# Side-chain requirements of a minibinder against a Bacteroidota glyoxalase

The starting design was a 64-residue helical minibinder set against a glyoxalase from Bacteroidota.

Target sequence: MRPEIITQPSESVLESFQNQTLRPILKQQNELLLAIFRQYVSVRKGAFYKLSETEQLEYISHSVKRDMKFKHYLEGIIAGHFTLEEYQLFLENEEELTKRLINLLVQRLQSQLRLLTK

Starting binder: MSELEKKVKRLFDKYMDPNATKEERDRYYDEIMKLLQGASEEERKKIGVGFITELDIFAGEENQ

The predicted pose of the binder on its target:
């Protein structure tokens, strides 16, 4: 019988990195992330504030995922809190961990919509 | 294409005209936003929040 191959070692690694590195950093930086998004909207003409709640959620998702300058800005802020070891782990699964980070950023901002519309 | 979509598209084309002045672009932007605010959510869904977001991204880049 062949030794069993772990079919999802990257998934276990991804989940561990997400829960032990990404989520704690996002929680620690929560007030900064809110301030950054408010500034993002303020240097624009404020269309965000004129939208319905559902549309505001979509605006957040679109801006974080599709505005490449903003996306890379946010990625850099979070990566700046990595230790060197965490950064090396991040690079080993960069594409997948970037997707998780972006989804976590979107979810965190969307869950706090009330604080963004004050 | 709905009448709202046609009006927004015409204004957007004027907004994107490389010969437009900043004052003209601000006016076209404001006209687009007035049309969208006056429309029902169902009508705005046909245009899409993605369009509104991209317009805002472009306006922010011009102000930087």

Nothing was tested in the laboratory: all structures and changes in binding are computational predictions.

The binder's fourth helix supplied most of the contacts, with Val49, Thr53 and Asp56 gathered around the target's Tyr59. From the second helix, Asp26, Tyr29, Met33 and Gln37 met the target's Lys45, Ala47 and Lys50. On the third, Arg44 formed a salt bridge with the target's Glu55. Both chains have an arginine at position 44, and every substitution below is in the binder.

## The fourth helix and the flanking salt bridge

The first round changed threonine 53 to valine, at a site resting against the target's Tyr59, His62 and Ser63. The modelled interaction stayed about the same, and the starting design was retained. Valine met the same residues, while the binder's Asn63 gained a hydrogen bond to the backbone of target Val43. The two side chains are similar in shape, so threonine's hydroxyl was probably dispensable.

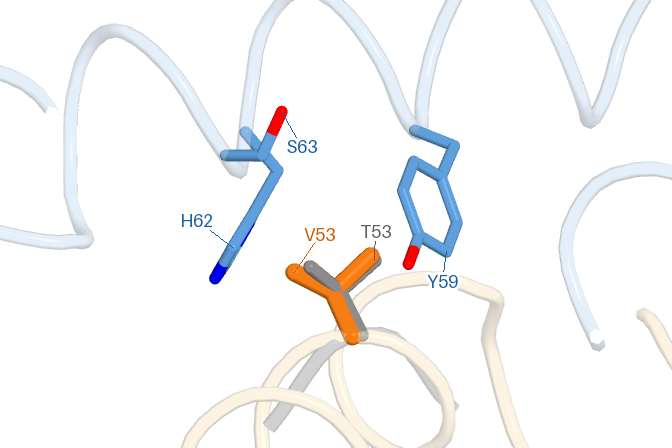
Threonine 53 to valine beside target Tyr59, His62 and Ser63, with the old side chain gray, the new one orange and target residues blue. Throughout, dashed lines are the polar contacts of just the one model drawn; only those that persist from model to model count as bonds in the text.

The next round combined arginine 44 to glutamine with glutamate 61 to leucine. The arginine had paired with target Glu55, and the glutamate had grazed target Lys69. The modelled interaction weakened, and the variant could not be placed with confidence. Losing the salt bridge was a plausible cause, although either substitution could have contributed.

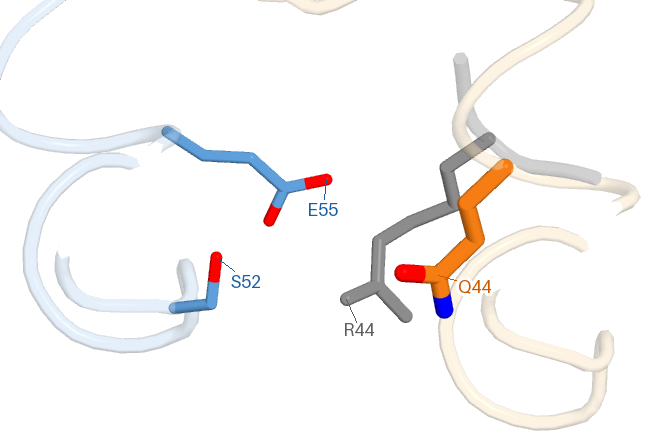
Arginine 44 to glutamine, near target Ser52 and Glu55.

Threonine 53 to valine then returned alongside aspartate 17 to asparagine, at a loop position without lasting target contact. There was no appreciable change in the modelled interaction, so neither was kept. Valine packed as before and the Asn63 hydrogen bond reappeared, while the binder's Ile52 lost contact with target Leu51. Asn17 stayed clear of the target, suggesting that charge there mattered little.

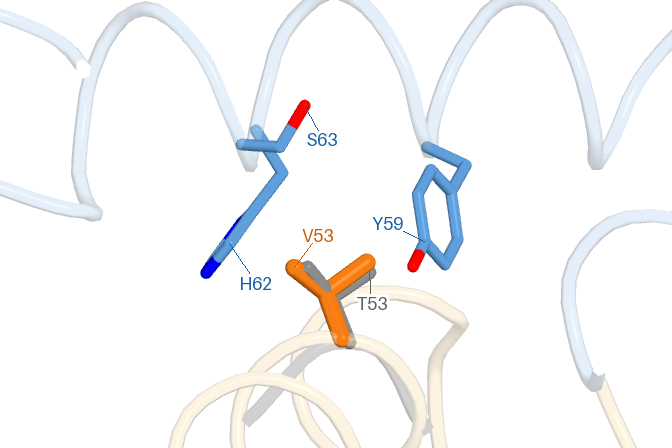
Threonine 53 to valine, with target Tyr59, His62 and Ser63.

Asparagine 63 to phenylalanine altered the end of the fourth helix, where the starting design had no persistent contact. The modelled interaction became weaker, and no reliable binding arrangement emerged. The contacts did not explain why.

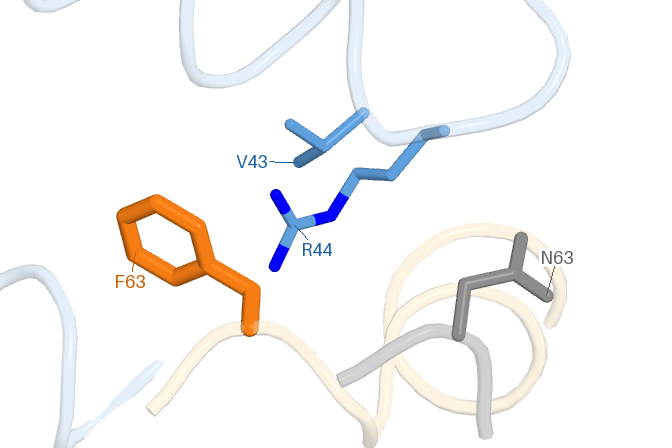
Asparagine 63 to phenylalanine, overlaid on the earlier design's pose near target Val43 and Arg44.

Glycine 50 to glutamate added a side chain where the binder just brushed the target's His62. This also weakened the modelled interaction and left the binder's position uncertain. The close approach of the helices may have left little room for a long, charged group.

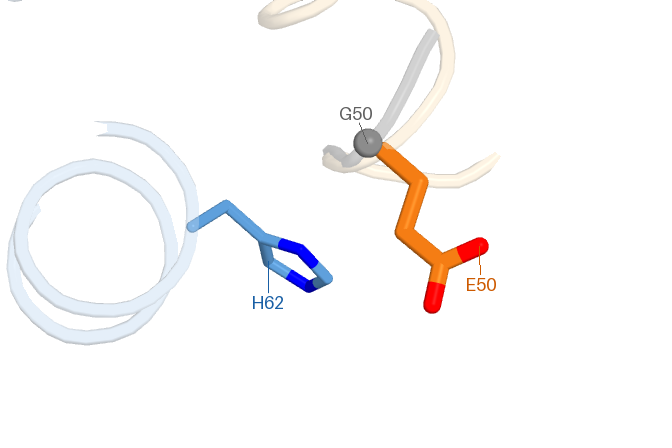
Glycine 50 to glutamate, opposite target His62.

Aspartate 56 to tryptophan replaced a residue that lay against the target's Arg44, Ala47 and Tyr59 and hydrogen-bonded to that tyrosine. A weaker modelled interaction followed, without a trustworthy pose. The large indole probably fitted poorly into a site occupied by a short hydrogen-bond acceptor.

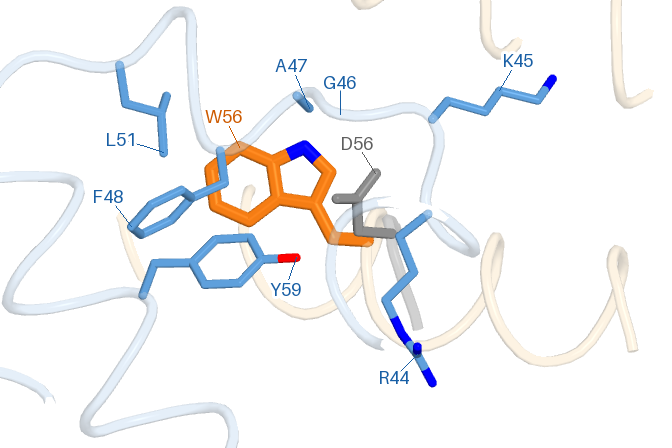
Aspartate 56 to tryptophan, beside target residues Arg44 to Phe48, Leu51 and Tyr59.

## The first helix and the surface around target Tyr59

The following round paired leucine 4 to threonine, in the first helix and without regular target contact, with threonine 53 to valine, facing target Tyr59, His62 and Ser63. The modelled interaction grew stronger, and this variant became the best design so far, carrying both substitutions forward.

Thr4 made no stable contact, Val53 kept its neighbors, and Asn63 again bonded to the backbone of target Val43. The binder's Ile52 loosened from target Leu51, and its Glu41 lost both a hydrogen bond to target Ser52 and an unfavorable proximity to target Glu55. Since valine alone had been neutral, Thr4 seemed to contribute, perhaps indirectly through the binder's fold, but it was never tried by itself.

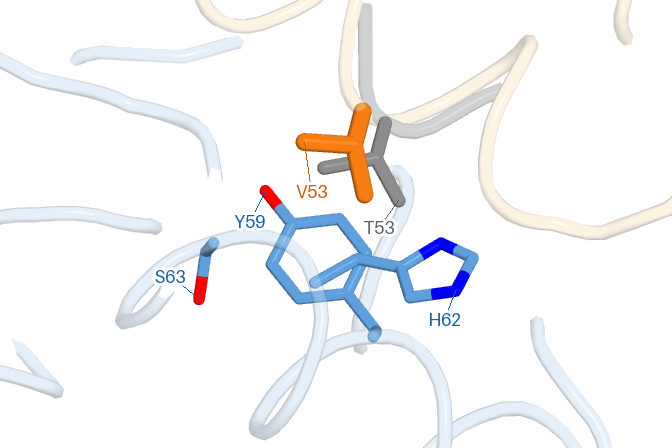
Threonine 53 to valine, facing target Tyr59, His62 and Ser63.

Arginine 44 to leucine next exchanged the partner of target Glu55 for a hydrophobic residue. The modelled interaction became much weaker, with no dependable placement of the binder. Neither leucine nor the earlier glutamine carried a positive charge, which pointed to the salt bridge as an anchor.

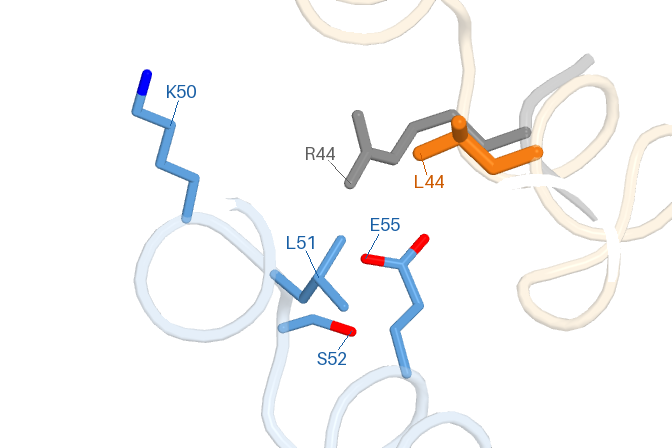
Arginine 44 to leucine, near target Lys50, Leu51, Ser52 and Glu55.

Valine 49 to phenylalanine enlarged a side chain nestled among the target's Glu55, Glu58 and Tyr59. It sharply weakened the modelled interaction, and the complex was no longer confidently predicted. A shallow site suited to valine may not have accommodated a ring.

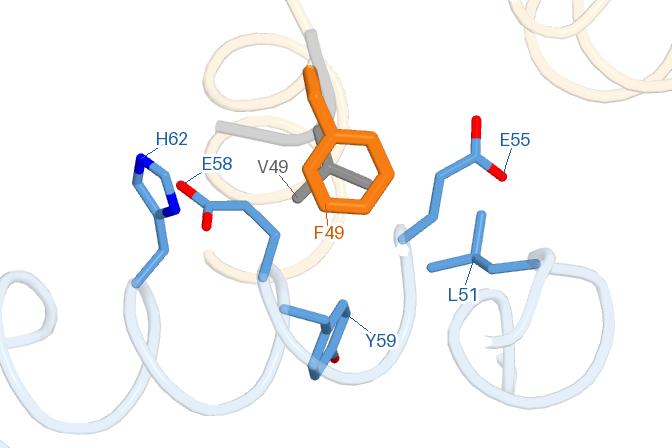
Valine 49 to phenylalanine, among target Leu51, Glu55, Glu58, Tyr59 and His62.

Isoleucine 52 to tryptophan acted one helical turn along, where the isoleucine now only skimmed the target's Ala47, Leu51 and Tyr59. The modelled interaction weakened. Tryptophan did pack against target Leu51 and Glu55, but the binder's Val49 lost target Tyr59, and its Glu61 approached the like-charged target Asp67. The extra bulk apparently disturbed the seating of the helix.

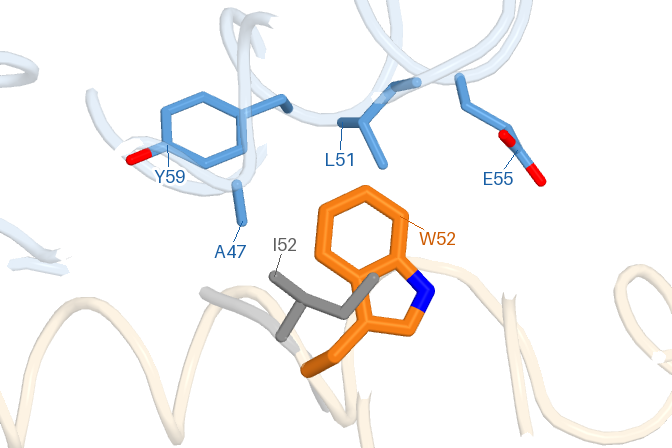
Isoleucine 52 to tryptophan, with target Ala47, Leu51, Glu55 and Tyr59.

## The loop at target Arg44 and Lys45

Aspartate 56 to asparagine was tried together with glycine 60 to isoleucine. The aspartate had packed against and hydrogen-bonded with both Arg44 (through a backbone bond) and Tyr59 of the target, while the glycine lightly touched that arginine. The modelled interaction was far weaker, and no convincing pose was found. Lost charge at 56, crowding at 60, or both could have been responsible.

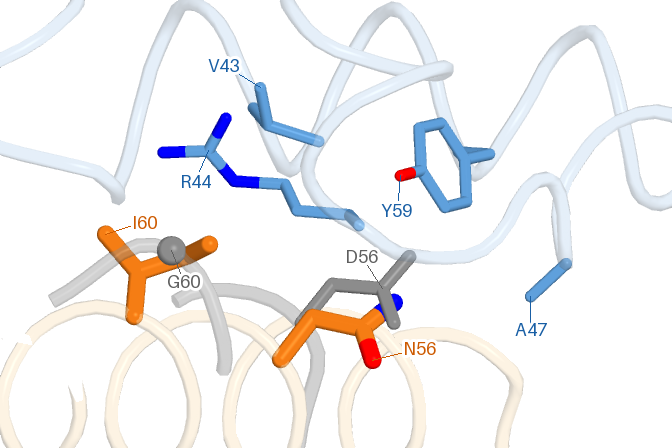
Aspartate 56 to asparagine and glycine 60 to isoleucine, near target Val43, Arg44, Ala47 and Tyr59.

Alanine 59 to isoleucine extended a residue that had scarcely reached the target's Val43. The modelled interaction became much stronger, making this the best design so far. Ile59 packed against target Arg44 and Lys45, probably covering the nonpolar stretches of these long side chains. The binder's Tyr29 also gained target Ala47, and its Ile57 gained target Arg66, although Val49 lost target Tyr59 and the Asn63 hydrogen bond disappeared.

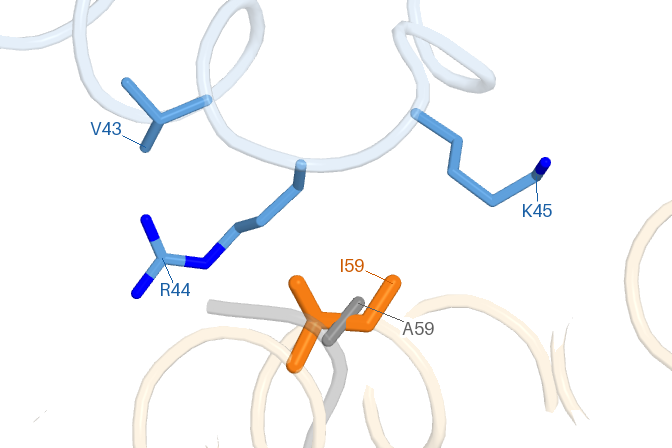
Alanine 59 to isoleucine, beside target Val43, Arg44 and Lys45.

Leucine 55 to methionine concerned a fourth-helix residue with no sustained target contact. It strengthened the modelled interaction and was carried into the best design so far. Methionine did not engage the target either, so the contacts offered no explanation; altered packing within the binder was one possibility.

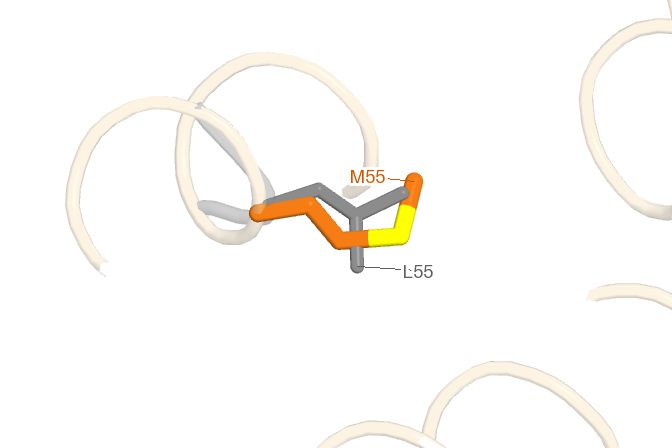
Leucine 55 to methionine, with no target residue near enough to be drawn.

Aspartate 56 to serine revisited the residue bonded to target Arg44 and Tyr59. The modelled interaction weakened greatly, even though serine preserved those contacts. Elsewhere, the binder's Asp30 lost a salt bridge to target Lys45, Tyr29 left target Ala47, and Ile57 left target Arg66. Tyr29 instead bonded to the backbone of target Lys45, and Gln37 touched target Lys50. Hydrogen bonding alone seemed insufficient, and a negative charge beside this basic loop probably mattered too.

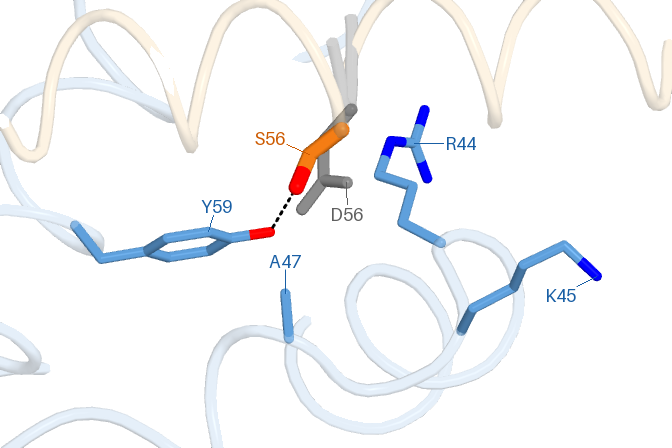
Aspartate 56 to serine, with target Arg44, Lys45, Ala47 and Tyr59.

Aspartate 56 to glutamate, combined with glycine 60 to alanine, lengthened two residues adjoining target Arg44. Again the modelled interaction was much weaker. Glu56 kept the bond to target Tyr59 but exchanged the backbone bond with Arg44 for bonds to the backbone of target Lys45, Gly46 and Ala47, while Ala60 packed on target Arg44. The binder's Val49 and Glu54 gained contacts, but its Tyr29, Met33 and Ile52 lost some. With charge preserved, added length at either position may have displaced the helix.

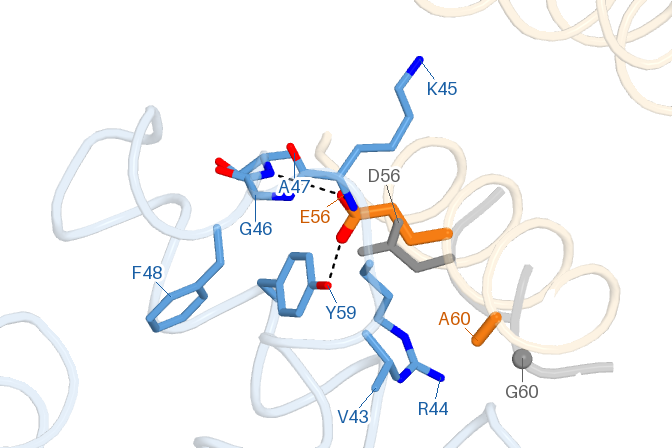
Aspartate 56 to glutamate and glycine 60 to alanine, near target residues Val43 to Phe48 and Tyr59.

Another round joined tyrosine 29 to aspartate with valine 53 to alanine. The tyrosine had covered target Lys45 and Ala47, and the valine target Tyr59 and His62. The modelled interaction fell off steeply, leaving no credible pose. Both substitutions removed packing surface, and their effects could not be separated.

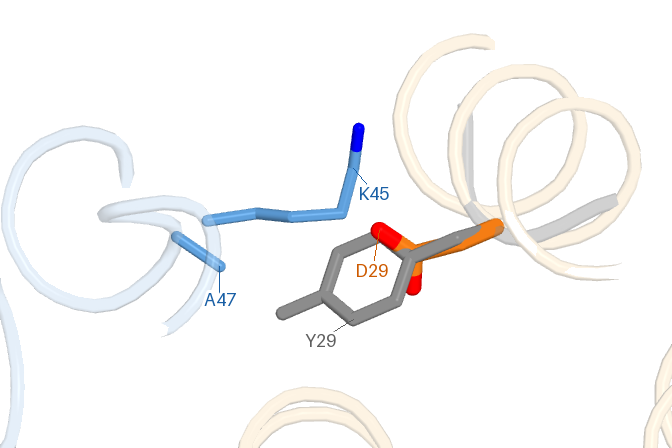
Tyrosine 29 to aspartate, overlaid on the earlier design's pose beside target Lys45 and Ala47.

## The interface as a whole

The best design overall carried leucine 4 to threonine, threonine 53 to valine, leucine 55 to methionine and alanine 59 to isoleucine. Its interface was confidently predicted, and its modelled interaction was far stronger than at the start.

Final binder: MSETEKKVKRLFDKYMDPNATKEERDRYYDEIMKLLQGASEEERKKIGVGFIVEMDIFIGEENQ

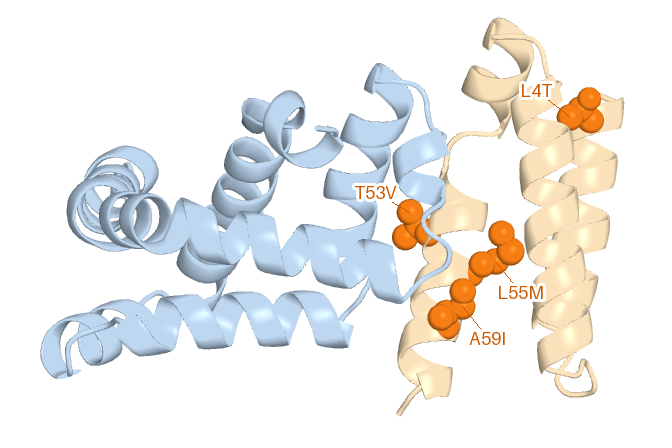
The whole final complex, with the target pale blue, the binder pale orange and side chains differing from the start as orange spheres.

The predictions favored a binder that combined charged anchors with closely fitted hydrophobic residues. Binder Asp56 supplied a short acidic group between target Arg44 and Tyr59, and binder Arg44 supplied a positive partner for target Glu55. Compact, branched side chains at binder positions 49, 52 and 53 suited the helix bearing target Tyr59, with threonine about as suitable as valine at 53.

At the target's basic loop, the predictions favored isoleucine at binder position 59, accompanied by Tyr29 and Met33 for packing and by Asp26 and Asp30 pairing with target Lys45. They disfavored large aromatics at binder positions 49, 52, 56 and 63, glutamate at 50, and loss of charge at 44 or 56. Glycine remained the safest choice at 60, although it was only ever replaced together with Asp56.